# Side-chain swaps in a nanobody against a DUF3846 protein

The target was a DUF3846 domain-containing protein from unclassified Caudoviricetes.

Target sequence: MTAQAKLLVVQPDGTAEVSTMNTDLATLKGIVGGFLEGLYAGDETFLLFNEEGKLKSLEPNHAADLVAADLVARNLGMKIAPWDVLAGPVIFCSVDEEGETRDVPGIALYAAAQLGLNLIEK

Starting nanobody, numbered sequentially rather than by an antibody scheme: QVQLVESGGGLVQAGGSLRLSCAASGRTSSIFWMGWFRQAPGKEREFVAAILLKKAFPYYADSVKGRFTISRDNAKNTVYLQMNSLKPEDTAVYYCAASNSPRFSRGEGGWDYWGQGTQVTVSS

A model of the two together, with the target as the first chain:
Amino acid sequence: MTAQAKLLVVQPDGTAEVSTMNTDLATLKGIVGGFLEGLYAGDETFLLFNEEGKLKSLEPNHAADLVAADLVARNLGMKIAPWDVLAGPVIFCSVDEEGETRDVPGIALYAAAQLGLNLIEK
Amino acid sequence: QVQLVESGGGLVQAGGSLRLSCAASGRTSSIFWMGWFRQAPGKEREFVAAILLKKAFPYYADSVKGRFTISRDNAKNTVYLQMNSLKPEDTAVYYCAASNSPRFSRGEGGWDYWGQGTQVTVSS
């Protein structure tokens, strides 16, 4: 049985879309265009994106990077991001105690909007 | 510097269970992720499971999801891998790993510290 969750997907061109979708691995891999890597952005927020080693040619995602940097600074006290740059589509979500992808937290949606992303609800 | 010591490996029959432990010592306060990789003879080291220490968020390779459970005991700076329904293809040296980055990676290059490994052998 495939669960659904409300996810924020930020594209490299700055397009930010909030929609409910299936959270099976194939669907998530399809969104990011390859194998998933993750970033814990503090509190309940998690980011999923394409594995760096295979996808160095992907377009930088400056919008997602800005939101991620803001969240880790606020939530983890990290003023210098320990990653180079996020590339390709980036999924913002949460993760439950069984490792399943769940709804993007409201605080992540708020941070994205506050930083100037135009969140398009689907 | 962080040192990682694995224990709990051994020989078990297919369908059986085994529990691995990994104890971290040294400068452990900056560790975000601890996890397990495995390497079968003649194969590359592959990701098995990881857990975010701060929130106990686990992540599993597809080949072990539903059979293996990773857990943590932050008071002891230790993570555990409960391996159930073991199969001969689970036979490998299992390595504990730790990362100082909030970034999670399935690739071994994203991990800062490694244990020496513990052998798991599953007989049919």
């Amino acid at each position: 049985m495939t669960a659904q969750a409300k996810l924020l997907v930020v594209q490299p061109d700055g397009t930010a879309e909030v929609s409910t979708m299936n959270t099976d691995l194939a669907t998530l891999k399809g969104i990011v265009g390859g194998f998933l890597e993750g970033l814990y952005a503090g509190d309940e927020t998690f980011l999923l994106f394409n594995e760096e080693g295979k996808l160095k040619s992907l377009e930088p995602n400056h919008a997602a990077d800005l939101v991620a940097a803001d969240l880790v600074a606020r939530n983890l006290g990290m003023k210098i991001a320990p990653w180079d740059v996020l590339a390709g589509p980036v999924i913002f979500c949460s993760v439950d105690e069984e490792g399943e992808t769940r709804d993007v937290p409201g605080i992540a949606l708020y941070a994205a909007a506050q930083l100037g992303l135009n969140l398009i609800e689907k | 510097q962080v040192q990682l010591v694995e224990s709990g490996g051994g020989l078990v029959q297919a369908g059986g269970s085994l529990r691995l432990s990994c104890a971290a010592s040294g400068r452990t306060s900056s560790i975000f992720w601890m996890g397990w990789f495995r390497q079968a003879p003649g194969k590359e080291r592959e990701f098995v499971a990881a857990i975010l220490l701060k929130k106990a968020f686990p992540y599993y390779a597809d080949s072990v999801k539903g059979r293996f459970t990773i857990s943590r005991d932050n008071a002891k700076n230790t993570v555990y891998l409960q391996m159930n329904s073991l199969k001969p293809e689970d036979t490998a040296v299992y390595y504990c790993a730790a990362s100082n980055s909030p970034r999670f990676s399935r690739g071994e290059g994203g991990w800062d510290y490694w244990g020496q490994g513990t052998q798991v052998t599953v007989s049919s």

All structures and outcomes below were computed, not measured, and remain unverified predictions.

## Phenylalanine 57 to lysine and glycine 107 to serine

The binder's Phe57, in CDR2, rested against target Val95, while Gly107, in CDR3, grazed target Glu51. Together, the swaps were predicted to help binding, and both were kept.

Lys57 still met Val95, hydrogen-bonded to its backbone and reached target Phe46, whereas Ser107 made no lasting contact. A long chain with a polar tip may have suited this site, although neither swap was tested alone.

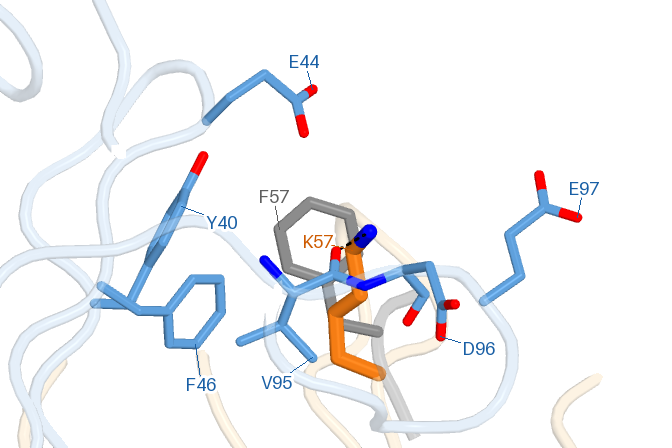
Phenylalanine 57 (gray) to lysine (orange), with target residues including Phe46 and Val95 in blue. The close-ups each come from a single predicted structure, whose polar contacts are dashed; the text counts only contacts that most of the models share.

## Alanine 56 to arginine

The binder's Ala56, in CDR2, only brushed target Glu97. Arginine here was likely a setback and was dropped. It also just brushed Glu97, forming no salt bridge, so the contacts did not explain the predicted loss.

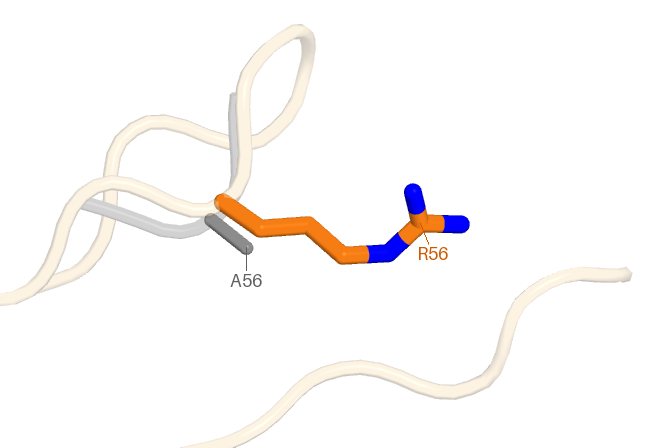
Alanine 56 to arginine, with no target residue near enough to draw.

## Arginine 103 to leucine

In CDR3, Arg103 formed a salt bridge with target Glu37 and lay against target Phe49 and Trp83. Predicted binding for the leucine mutant was far weaker than for the best design so far. The mutant could not be placed reliably, perhaps because leucine lacked arginine's reach and charge.

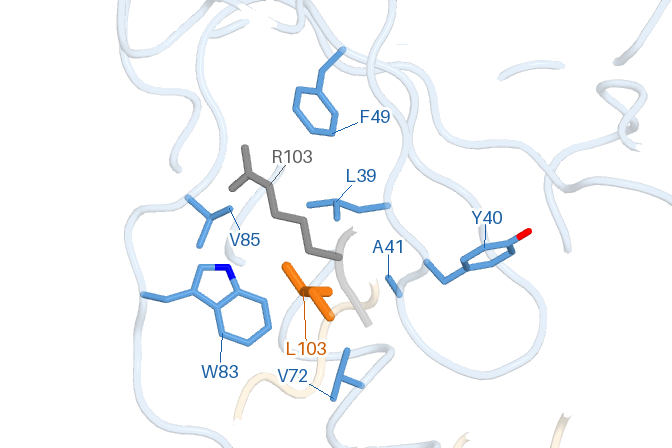
Arginine 103 to leucine, near target Phe49 and Trp83.

## Phenylalanine 32 to leucine, alanine 56 to glycine, tyrosine 59 to arginine and proline 102 to isoleucine

Phe32 (CDR1) and Pro102 (CDR3) both touched target Tyr40 and Met78, and Pro102 shared a backbone hydrogen bond with Tyr40. The binder's Ala56 and Tyr59 made only glancing contacts. Swapped into the best design so far, these changes severely impaired predicted binding.

No dependable complex emerged. Disturbed hydrophobic packing was a plausible cause, but no single swap could be blamed.

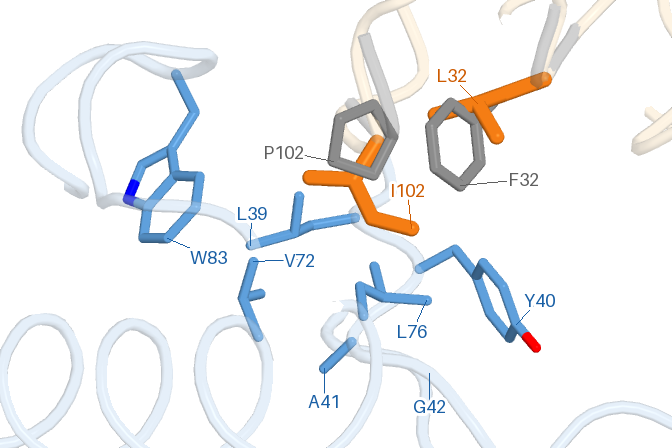
Proline 102 to isoleucine and phenylalanine 32 to leucine, overlaid on the earlier pose near target Tyr40 and Leu76.

## Tryptophan 33 to phenylalanine, lysine 57 to arginine, phenylalanine 104 to methionine and arginine 106 to tyrosine

The binder's Trp33 (CDR1) and Lys57 both touched target Phe46. In CDR3, Phe104 lay on target Glu37 and Gly38, and Arg106 formed a salt bridge with target Glu51. The four swaps were predicted to help binding and were carried forward.

Phe33 now met target Tyr40. Arg57 kept the hydrogen bond to target Val95 and added a salt bridge with target Glu44. Met104 preserved a backbone bond to Gly38 and touched Phe46, while Tyr106 exchanged Glu51 for target Leu25, Leu36 and Leu48. Covering these leucines and pairing with Glu44 may have outweighed the lost salt bridge, though the contributions were not separated.

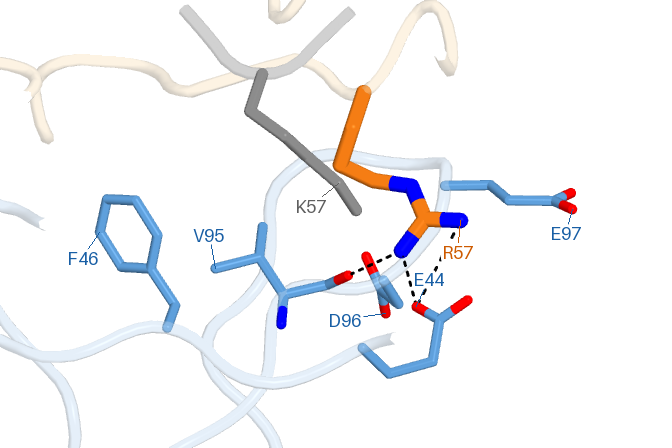
Lysine 57 to arginine, near target Glu44, Val95 and Asp96.

## Arginine 103 to leucine, beside Met104

In the updated binder, Arg103 only skimmed the target around Glu37 and Trp83. Leucine was likely a major setback, leaving no credible predicted complex. Arginine's faint contacts did not account for so large a loss.

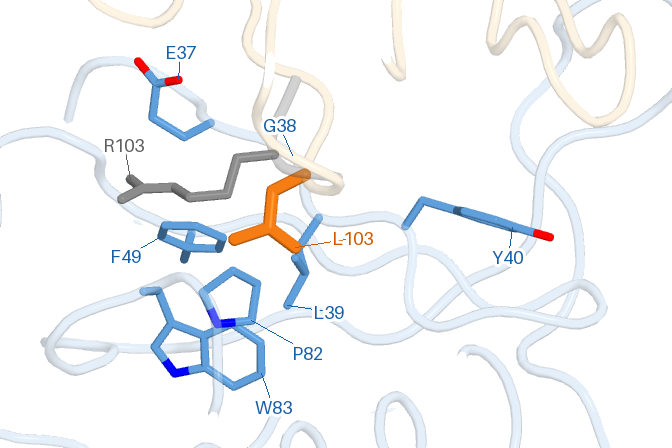
Arginine 103 to leucine, overlaid on the earlier pose near target Glu37 and Trp83.

## Phenylalanine 33 to leucine, arginine 103 to tyrosine, methionine 104 to asparagine and tyrosine 106 to asparagine

The binder's Phe33, Met104 and Tyr106 covered target Tyr40, Phe46 and the leucine patch, respectively, while Arg103 made marginal contact. This mutant's computed binding seemed far weaker than that of the best design so far. Its placement was uncertain, and the polar asparagines may have matched those hydrophobic surfaces poorly.

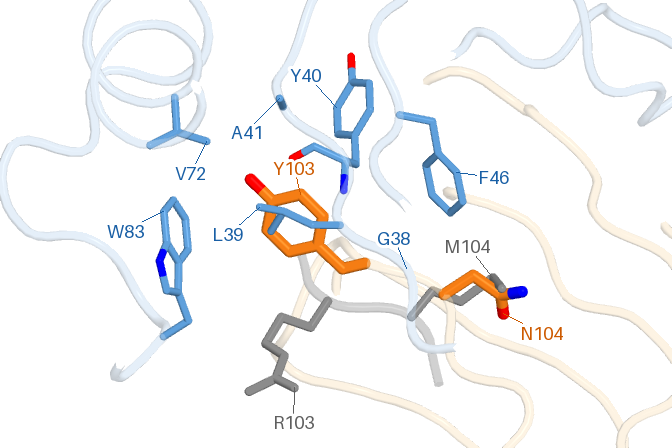
Arginine 103 to tyrosine and methionine 104 to asparagine, overlaid on the earlier pose near target Gly38, Phe46 and Trp83.

## Glutamate 108 to glycine

Glu108, in CDR3, had no stable contact with the target. Swapped into the best design so far, glycine greatly boosted predicted binding and was retained.

Gly108 made no stable contact either, but binder Tyr106 gained a backbone hydrogen bond with target Leu36, and framework Asp62 bonded to the backbone of target Ala26. Removing a negative charge may have eased repulsion from this acidic target, or glycine may have let the loop settle more closely.

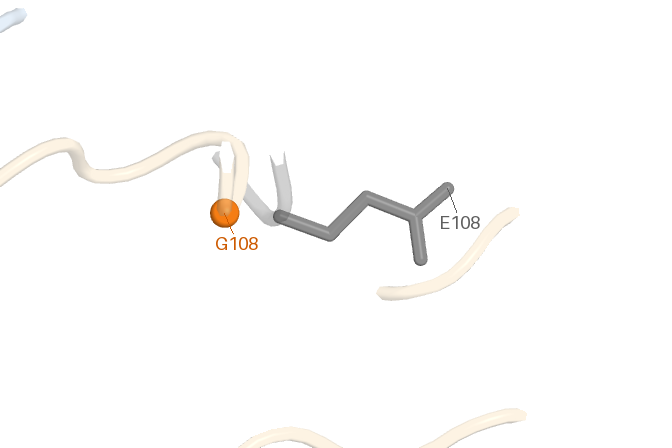
Glutamate 108 to glycine, with no target residue near enough to draw.

## Arginine 103 to leucine, with Gly108 present

The binder's Arg103 again paired with target Glu37 and leaned on target Trp83. Leucine was predicted to hurt binding badly, and no reliable arrangement was found. Its failure in three backgrounds suggested that hydrophobicity alone was insufficient here.

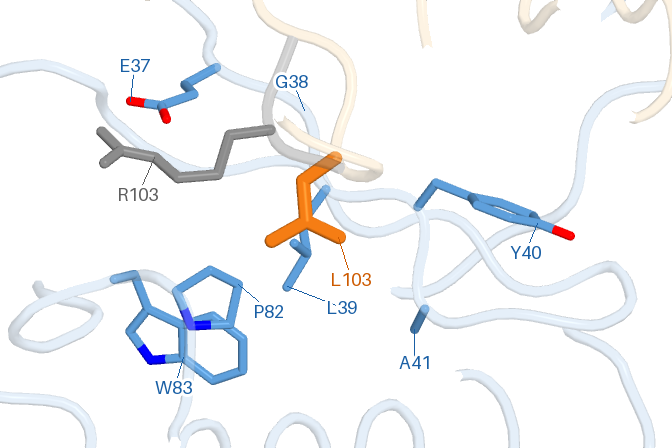
Arginine 103 to leucine, overlaid on the earlier pose near target Glu37, Pro82 and Trp83.

## Tyrosine 106 to proline

The binder's Tyr106 covered the target's leucine patch and bonded to the backbone of Leu36. Proline was likely a severe setback, with no trustworthy predicted complex. Lacking both an aromatic ring and a backbone NH, it probably could not reproduce tyrosine's fit.

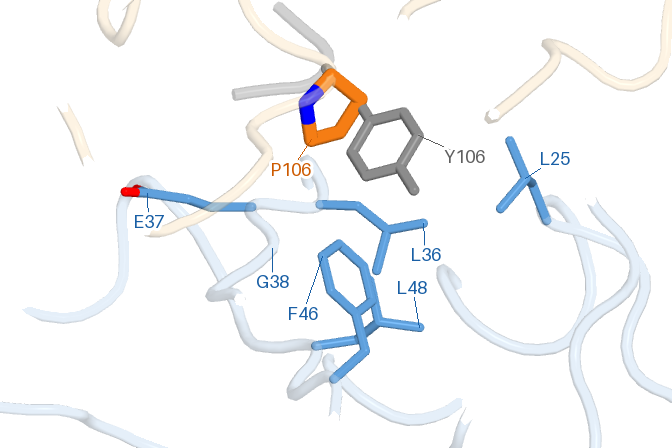
Tyrosine 106 to proline, overlaid on the earlier pose near target Leu25, Leu36 and Leu48.

## Tyrosine 59 to phenylalanine, methionine 104 to serine, serine 105 to glycine and serine 107 to glycine

By now, binder Tyr59 rested on target Phe46 and Val95, Met104 bonded to target Gly38, and both CDR3 serines hydrogen-bonded to target Glu51. Modelled binding for this mutant seemed much weaker than for the best design so far. No clear pose resulted, possibly because the swaps removed hydroxyls facing Glu51 and loosened the loop.

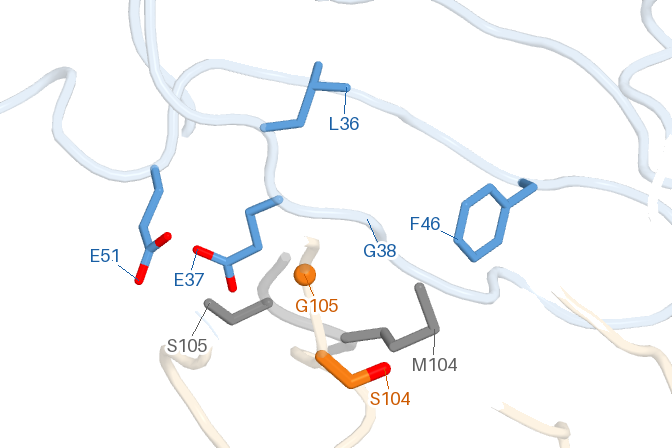
Methionine 104 to serine and serine 105 to glycine, overlaid on the earlier pose near target Gly38 and Glu51.

## Serine 29 to aspartate

Ser29, in CDR1, made no persistent target contact. Swapped into the best design so far, aspartate left predicted binding about the same and was not kept. It too found no partner, suggesting that this position lay outside the interface.

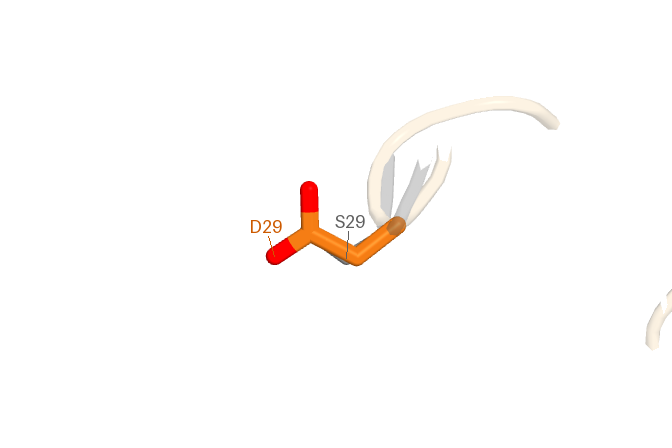
Serine 29 to aspartate, with no target residue near enough to draw.

## Alanine 56 to glycine, methionine 104 to arginine, tyrosine 106 to arginine and serine 107 to tyrosine

The binder's Ala56 had no steady partner, while Met104, Tyr106 and Ser107 engaged target Gly38, the leucines and Glu51, respectively. The swaps were predicted to hurt binding greatly, leaving the pose unresolved. Arg106 had been tolerated earlier, so its return was probably not the whole cause.

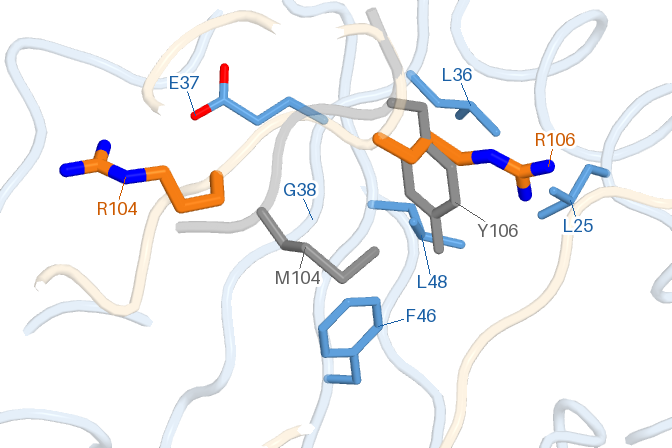
Tyrosine 106 to arginine and methionine 104 to arginine, overlaid on the earlier pose near target Leu36, Phe46 and Leu48.

## Proline 102 to phenylalanine, arginine 103 to isoleucine, serine 105 to aspartate and tyrosine 106 to methionine

The binder's Pro102 nestled among target Leu39, Tyr40, Leu76, Met78 and Pro82. Its Arg103, Ser105 and Tyr106 engaged target Glu37, Glu51 and the leucines. The combination was likely a large setback, with no convincing predicted complex. Crowding at 102, loss of Arg103 or repulsion between Asp105 and target Glu51 could each have contributed.

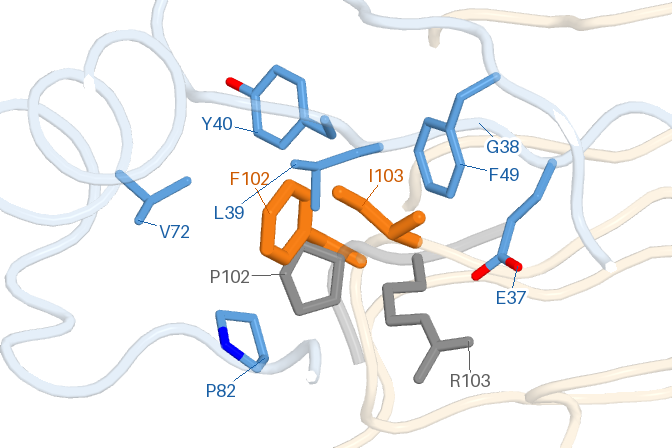
Proline 102 to phenylalanine and arginine 103 to isoleucine, overlaid on the earlier pose near target Glu37, Leu39 and Tyr40.

## Tyrosine 59 to glycine

In CDR2, Tyr59 lay against target Phe46 and Val95. The glycine mutant's predicted binding was far weaker than that of the best design so far. Gly59 held no steady contact, and framework Tyr60 and Asp62 lost their packing against target Gly99 and Asp24. The ring probably both covered hydrophobic surface and braced its neighbours.

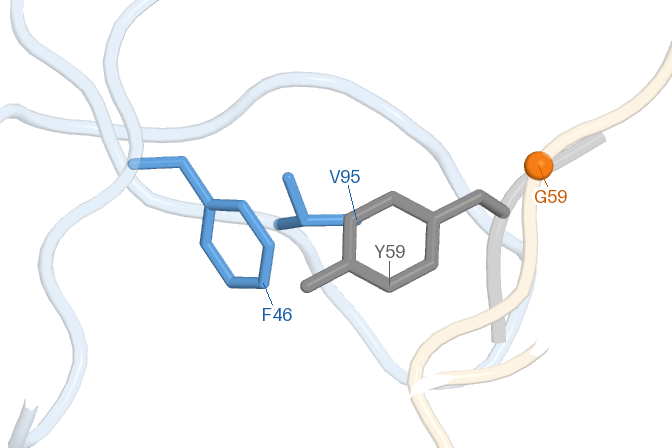
Tyrosine 59 to glycine, near target Phe46 and Val95.

## The final design and what the predictions favored

The best design overall came from the glutamate 108 to glycine swap. It differed from the start at Phe33, Arg57, Met104, Tyr106, Ser107 and Gly108, and was predicted to bind far better.

Final sequence: QVQLVESGGGLVQAGGSLRLSCAASGRTSSIFFMGWFRQAPGKEREFVAAILLKKARPYYADSVKGRFTISRDNAKNTVYLQMNSLKPEDTAVYYCAASNSPRMSYSGGGWDYWGQGTQVTVSS

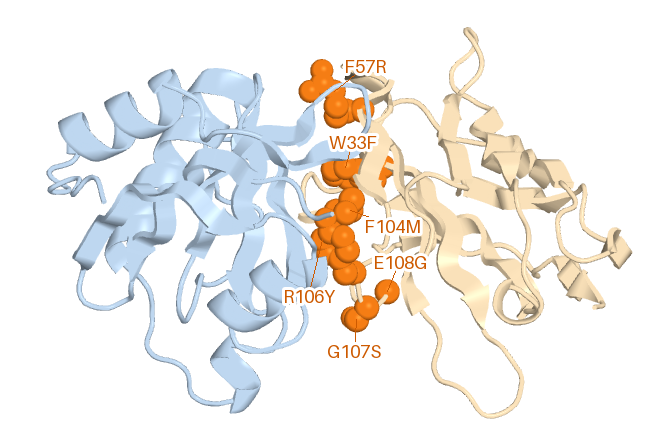
The final complex, with the target pale blue, the binder pale orange and the changed side chains as orange spheres.

The predictions favored a CDR3 whose backbone bonded to the target strand at Leu36, Gly38 and Tyr40. That loop carried compact proline at 102, long, positive arginine at 103, hydroxyls at 105 and 107 facing target Glu51, an aromatic ring at 106 over the leucines, and glycine at 108. Elsewhere in the binder, they favored aromatics at 32, 33 and 59, and positive side chains at 55, 57 and 65 facing target Glu44 and Glu100. Single swaps supported the choices at 59, 103, 106 and 108; the rest were inferred from contacts or combined swaps.

The predictions argued against leucine at 103, proline at 106, glycine at 59 and glutamate at 108. Positive charge seemed useful where it found an acidic partner, and was disfavored at 56, where it formed no salt bridge.